Designing a nanobody against a Ponticaulis response regulator

An exposed phenylalanine, on a helix with aspartates close by, is the landmark of this site on a response regulator from Ponticaulis. Every structure and every effect on binding described here comes from computed models of the complex, with nothing measured.

The target sequence, possibly a single domain of the protein: MTVNACLLIVDDDSFDTRFISNAIRKADDSIQLEFARDGADAIKRLEDGPRPKIILTDLNMPRMNGHELIRRLRDHKDWKKIPTIVLSTSTDQKDVDLSYEFHANAYLSKPDNLSGYDEIGAFIKSFWLEHVRLPS

The starting nanobody, numbered sequentially rather than by an antibody scheme: QVQLQESGGGLVQAGGSLRLSCAASGYTVSTGSTGWYRQAPGKEREFVAAITKGGRKKYADSVKGRFTISRDNAKNTVYLQMNSLKPEDTAVYYCAADTGSRYGGFYWGQGTQVTVSS

This is the structural model for those sequences.
């Protein structure tokens, strides 16, 4: 059985990437994490490697932002089913609404502190990885 | 060449205050993410505070409400105002700047010692 990347994290900020990756590893250090710095990098990773089970993406990124990434995923025959969760600093309702219009599965706000990230890490483990039936 | 020079450390009594500075050269703080980590003897380096390129601020839970990060873009400098200091804040404080590399990572300063006496 081939072990695929469990979670692809798409974010252009190293502090935020470190916060969320540490939180997920704290919840379960067996979870496989892969990283991309923007939507274009994420697309290249999807073309070149095995499909992740879940994508966690920021919105504001260079080259290809998170909304464009989600649109590309949903238009793709092989990637359209990948659960995609937005993790963004934006609380603007327009960003939220546009994300759901492009069929994001959830929209989460980046917290101001590390315990908020720990809660998100625990939530991703318990809800998305333990209870949700993920597409094949 | 990126250089991060910390200053402002020292010895202070519990309850006191210090302001750390991180002066950057070869790196523009207004277009990058910069922050502070600290390392006490025998412990791993731990996150303290960061200010992102968009100006958003993040804090470790142990310092939230007591520490304030800020930056002065004209001086290309990031500050950490540390109030209500406790002995457990004793550590070497390092400035960290996001490299912007595809693989992530930070440029690091040499560190400045903060010692809080009880």
């Amino acid at each position: 059985m081939t072990v695929n990347a469990c979670l692809l994290i798409v974010d252009d900020d190293s502090f935020d990437t470190r916060f969320i990756s540490n939180a997920i590893r704290k919840a379960d250090d067996s979870i496989q994490l892969e990283f991309a710095r923007d939507g274009a990098d994420a697309i290249k990773r999807l073309e070149d490697g095995p499909r992740p089970k879940i994508i966690l993406t920021d919105l504001n990124m260079p080259r290809m932002n998170g909304h464009e990434l989600i649109r590309r995923l949903r238009d793709h025959k092989d990637w359209k089913k990948i659960p995609t969760i937005v993790l963004s600093t934006s609380t603007d309702q327009k960003d939220v609404d546009l994300s759901y219009e492009f069929h994001a599965n959830a929209y989460l706000s980046k917290p101001d502190n590390l315990s908020g990230y720990d809660e998100i890490g625990a939530f991703i483990k318990s809800f998305w990885l333990e209870h949700v039936r993920l597409p094949s | 060449q990126v250089q991060l020079q910390e200053s402002g450390g020292g010895l202070v009594q519990a309850g006191g205050s210090l302001r750390l500075s991180c002066a950057a050269s070869g790196y523009t703080v207004s277009t990058g993410s910069t922050g502070w980590y600290r390392q006490a003897p025998g412990k791993e380096r731990e996150f303290v505070a960061a200010i992102t390129k968009g100006g958003r601020k993040k804090y470790a839970d142990s310092v939230k409400g007591r520490f304030t990060i800020s930056r002065d873009n004209a001086k290309n400098t990031v500050y950490l105002q540390m109030n209500s200091l406790k002995p457990e804040d004793t550590a070497v404080y390092y400035c960290a700047a996001d490299t912007g590399s595809r693989y992530g990572g930070f440029y690091w300063g040499q560190g400045t010692q903060v010692t809080v006496s009880s």

That phenylalanine is the target's F15, and the binder surrounds it with S33, Y37, F47, A50 and F106. Each variant is made from the incumbent, the best design so far, and compared with it.

Problem. Binder S33, in CDR1, hydrogen-bonds to target D13 and rests against F15. Binder R102, in CDR3, lies along target R37 and forms a salt bridge with D41. What does S33A/R102S do?

Solution. It ranks far worse, and the starting design stays. The variant has no reliable modelled placement, so its contacts cannot be read. Losing a hydroxyl and a positive charge, both paired with aspartates, is a plausible cause, but the blame cannot be divided.

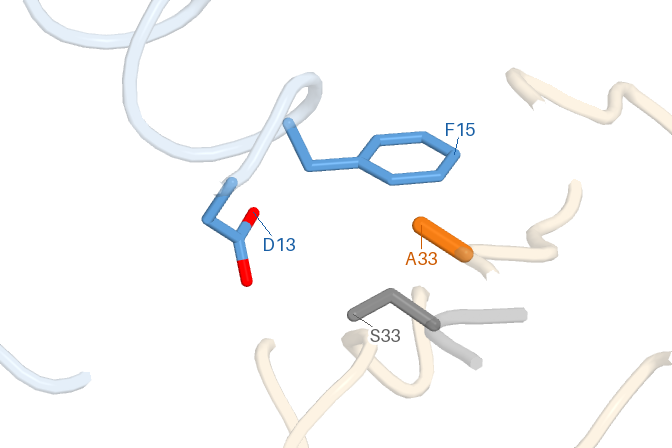
S33A beside target D13 and F15, with the old side chain gray, the new one orange and target residues blue. Throughout, dashed lines are the polar contacts of just the one model drawn; some don't hold up in repeat predictions, and the text doesn't count them.

Problem. Binder T52, in CDR2, only grazes target D13, and S101, in CDR3, has no steady partner. How does T52A/S101A fare?

Solution. It underperforms in silico and is dropped. A52 still grazes D13, A101 remains unengaged, and binder K58 gains contact with target Y117. These contacts do not explain the loss; either hydroxyl might help shape its loop.

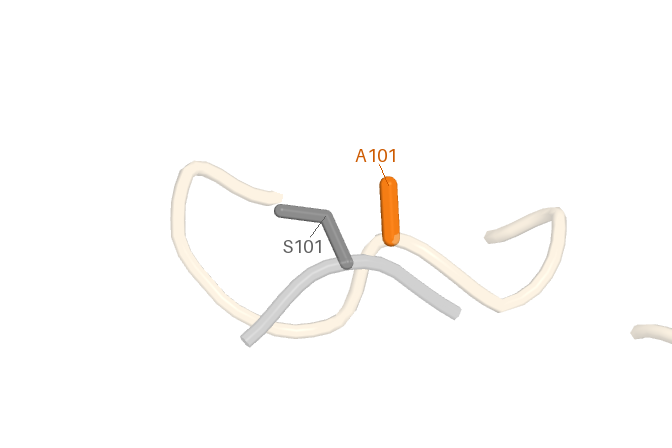
S101A, with no target residue near enough to draw.

Problem. Binder R56, in CDR2, leans on target T89. What follows from the shorter, neutral side chain of R56N?

Solution. The substitution is predicted to strengthen binding, and the variant becomes the incumbent. N56 keeps the T89 contact, while binder K58 gains a hydrogen bond to the backbone of target P111 and binder K64 a salt bridge with target D112. The smaller residue may let this side of the nanobody settle more closely.

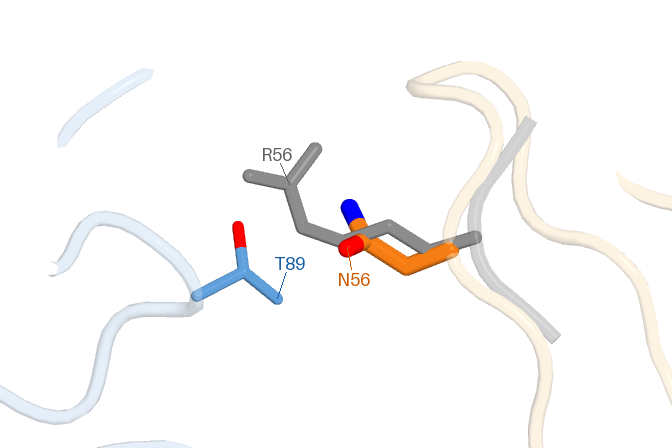
R56N beside target T89.

Problem. Binder N56 touches target T89. Binder D98, in CDR3, touches target S14, hydrogen-bonds to its side chain and backbone, and pairs with R37, but sits near the like charge of D13. What about N56D/D98E?

Solution. The ranking is about level, so the incumbent stays. D56 adds a hydrogen bond to T89. E98 keeps the S14 hydrogen bonds and the proximity to D13, but loses the snug S14 contact and the R37 salt bridge. Elsewhere, binder K53 bonds to the backbone of target D12, and binder R102 meets R37. Gains and losses may cancel.

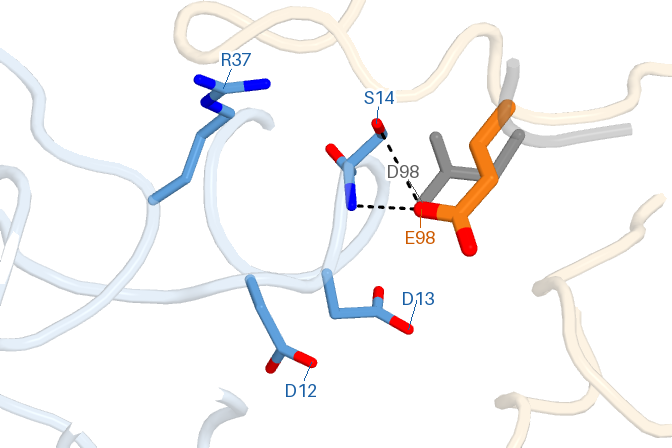
D98E among target D12, D13, S14 and R37.

Problem. Binder R102 forms a salt bridge with target D41, though it also lies near the positive R63. How does the neutral R102Q compare?

Solution. This variant is predicted to bind more weakly and is discarded. Q102 hydrogen-bonds through its backbone to target R37, but the D41 bridge is gone, as is the one between binder D98 and R37. In this design, the arginine's attraction apparently outweighs its repulsion.

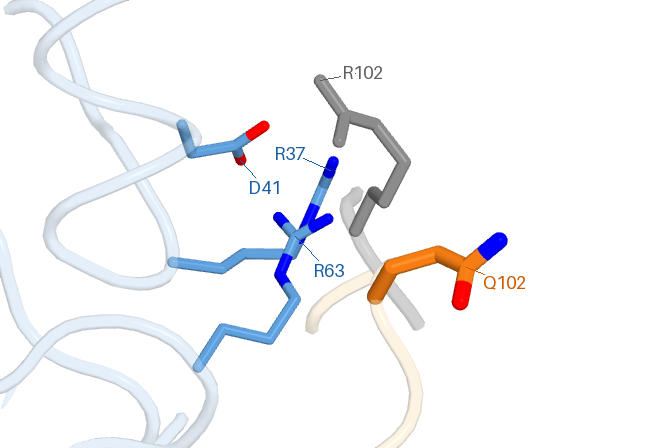
R102Q with target R37, D41 and R63.

Problem. Binder G100, in CDR3, makes only glancing contact with target R37. What happens when G100P restricts the backbone?

Solution. Predicted binding is essentially unchanged, and glycine stays. P100 accepts a backbone hydrogen bond from R37. The loop seems to accommodate the rigid ring without profiting from it.

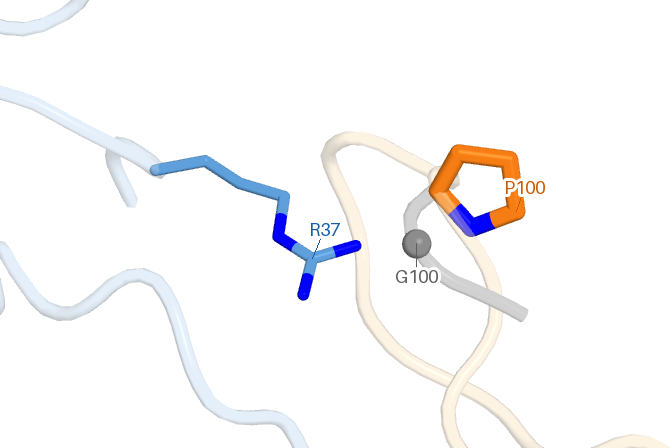
G100P beside target R37.

Problem. Binder K58, in CDR2, lies against target F19 and D112 and hydrogen-bonds to Y117 and the backbone of P111. Binder G105, in CDR3, just brushes target S14. What does K58R/G105Y bring?

Solution. The pair outperforms the incumbent in silico and replaces it. R58 keeps the F19 and D112 contacts and trades the hydrogen bonds for a salt bridge with target D16, despite the nearby positive charge of target K110. Y105 still only brushes S14. Binder Y103 now bonds to the backbone of target D11 and rests on F35 and R37, while binder D98 loses its R37 bridge. Either substitution could contribute, directly or by shifting CDR3.

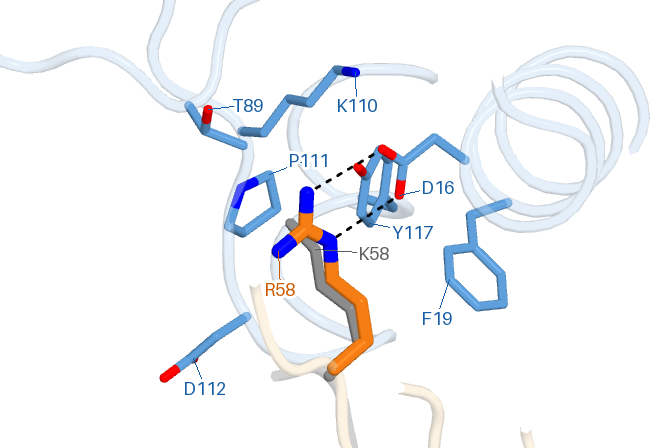
K58R among target D16, F19, T89, K110, P111, D112 and Y117.

Problem. In this incumbent, binder T52 sits against target D13. T52S removes a methyl group and keeps the hydroxyl. Which way does it go?

Solution. It ranks better and is carried forward. S52 touches D13 only lightly, while binder R58 gains a salt bridge to D13 and is no longer close to target K110. Trimming the methyl probably makes room for that arrangement. Alanine is also small, but it lacks the hydroxyl and was tried only alongside S101A, before R58 was present.

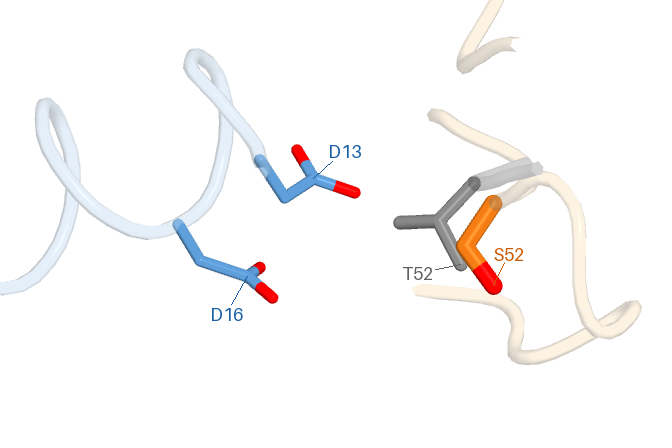
T52S near target D13 and D16.

Problem. Binder R58 now bridges to target D13 and D16 and lies against F19 and D112. Does R58K, which keeps the charge, change anything?

Solution. Lysine is predicted to weaken binding, so arginine remains. K58 contacts target F19, P111, D112 and Y117, but neither salt bridge survives. Arginine's broad guanidinium group can probably span neighbouring carboxylates in a way that lysine's amine cannot. This variant isolates position 58 and supports a role for it in the earlier paired gain.

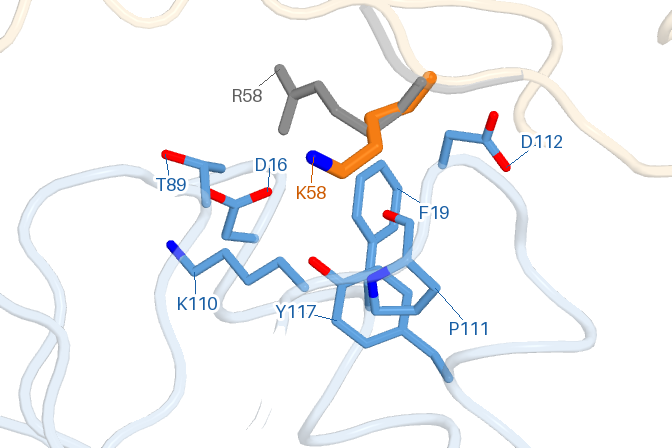
R58K among target D16, F19, T89, K110, P111, D112 and Y117.

Problem. Binder G35, in CDR1, lies at the fringe of target F15, and G104, in CDR3, hydrogen-bonds through its backbone to target S14. What is the effect of G35S/G104S?

Solution. The variant ranks far worse and is set aside, with no dependable binding pose emerging. A side chain at 35 might crowd F15, or one at 104 might disturb a backbone shape that suits glycine. The pair does not tell us which.

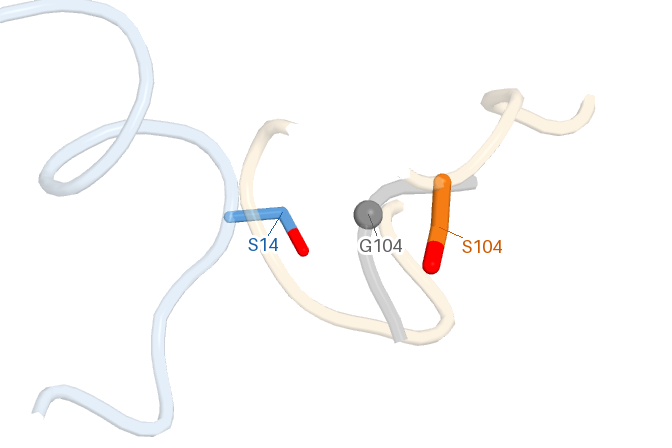
G104S beside target S14, with the variant laid onto the incumbent's pose.

Problem. Binder Y59, in CDR2, makes a backbone-to-backbone hydrogen bond with target D112. What does Y59S do by removing the ring?

Solution. There is no clear change in silico, and tyrosine is kept. S59 makes the same bond, which presumably needs little from the side chain.

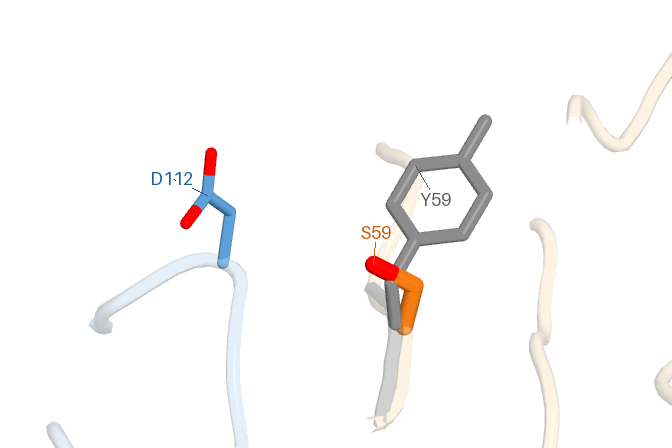
Y59S beside target D112.

Problem. Binder Y59 meets the acidic target D112 through its backbone alone. What if Y59R places a positive charge there?

Solution. It ranks about the same and is not adopted. R59 keeps the backbone bond and forms a salt bridge with D112, but binder K64 loses its own. One partner seems simply to replace another.

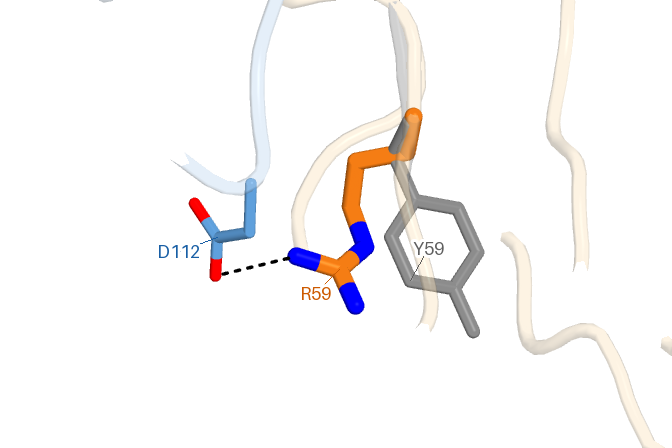
Y59R beside target D112.

Problem. Binder T34, in CDR1, scarcely reaches target F15. How does the much bulkier T34W fare?

Solution. Predicted binding holds steady, and the incumbent stands. W34 is just as marginal to F15, which gains contact with binder A96 and loses it with binder F47. The side chain at 34 probably points away from the target.

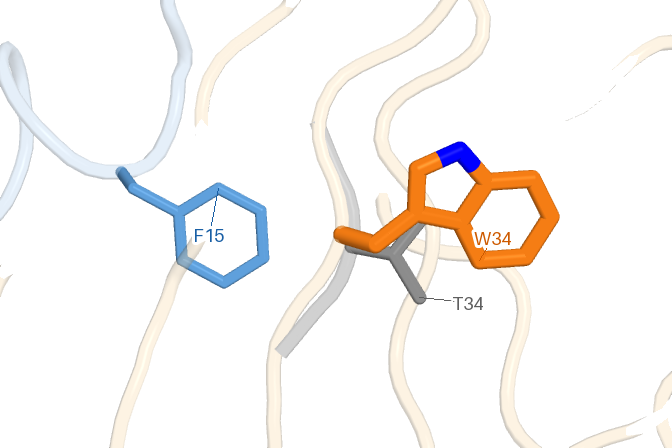
T34W near target F15.

Problem. Binder T34, at the edge of target F15, can also swap its hydroxyl for a methyl. What comes of T34V?

Solution. It ties with the incumbent in silico, so threonine stays. V34 hardly meets F15, and binder Y103 loses its bond to the backbone of target D11. Neither size nor polarity seems to matter much at 34.

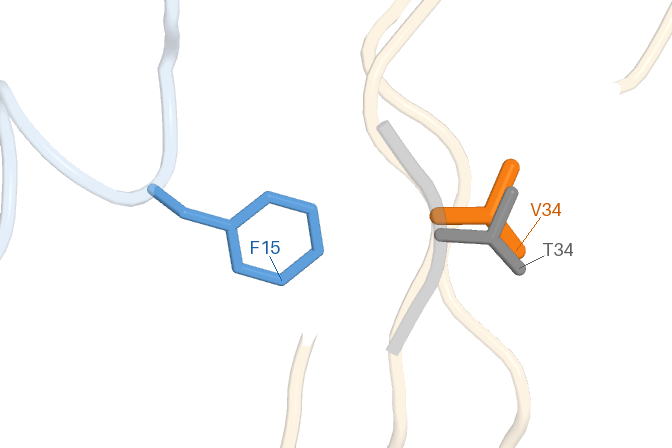
T34V near target F15.

Problem. Binder Y103, in CDR3, hydrogen-bonds to the backbone of target D11 and lies across F35, A36 and R37. What happens when Y103G removes the whole side chain?

Solution. The ranking barely moves, and the incumbent is retained. G103 keeps only a faint contact with R37. The contacts do not explain this tolerance, a reminder that a well-connected residue can be dispensable.

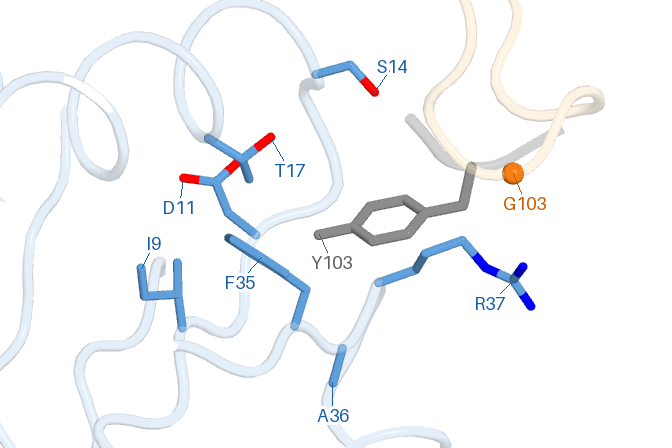
Y103G with target I9, D11, S14, T17, F35, A36 and R37.

The best design carries T52S/R56N/K58R/G105Y. It ranks far better than the start, and its interface is predicted with confidence.

Its sequence: QVQLQESGGGLVQAGGSLRLSCAASGYTVSTGSTGWYRQAPGKEREFVAAISKGGNKRYADSVKGRFTISRDNAKNTVYLQMNSLKPEDTAVYYCAADTGSRYGYFYWGQGTQVTVSS

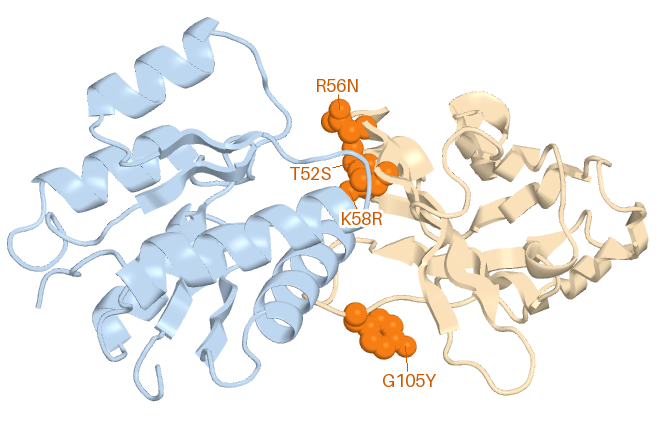
The final complex, with the target pale blue, the binder pale orange and side chains that differ from the start as orange spheres.

What does this target want? The predictions favor a largely aromatic cradle for its F15, made by binder Y37, F47, A50 and F106, with F47 also covering target F19 and L114. Around it, the target's aspartates take hydroxyl or positive partners: binder S33 at D13, K53 at D12, K64 at D112, and above all R58 at D13 and D16. Serine at binder position 52 and asparagine at 56 are favored over the larger originals. Binder D98 and the G104 backbone hold target S14, D61 bonds to target N113 and S115, and the backbone at 59 meets D112. Several of these contacts are never tested alone.

The predictions argue against lysine at binder position 58 and against the pairs S33A/R102S, T52A/S101A and G35S/G104S. They also disfavor R102Q, although R102 has no steady contact in the final model. Binder positions 34, 59, 100 and 103 tolerate the substitutions tried, and new contacts at 59 and 100 bring no predicted gain.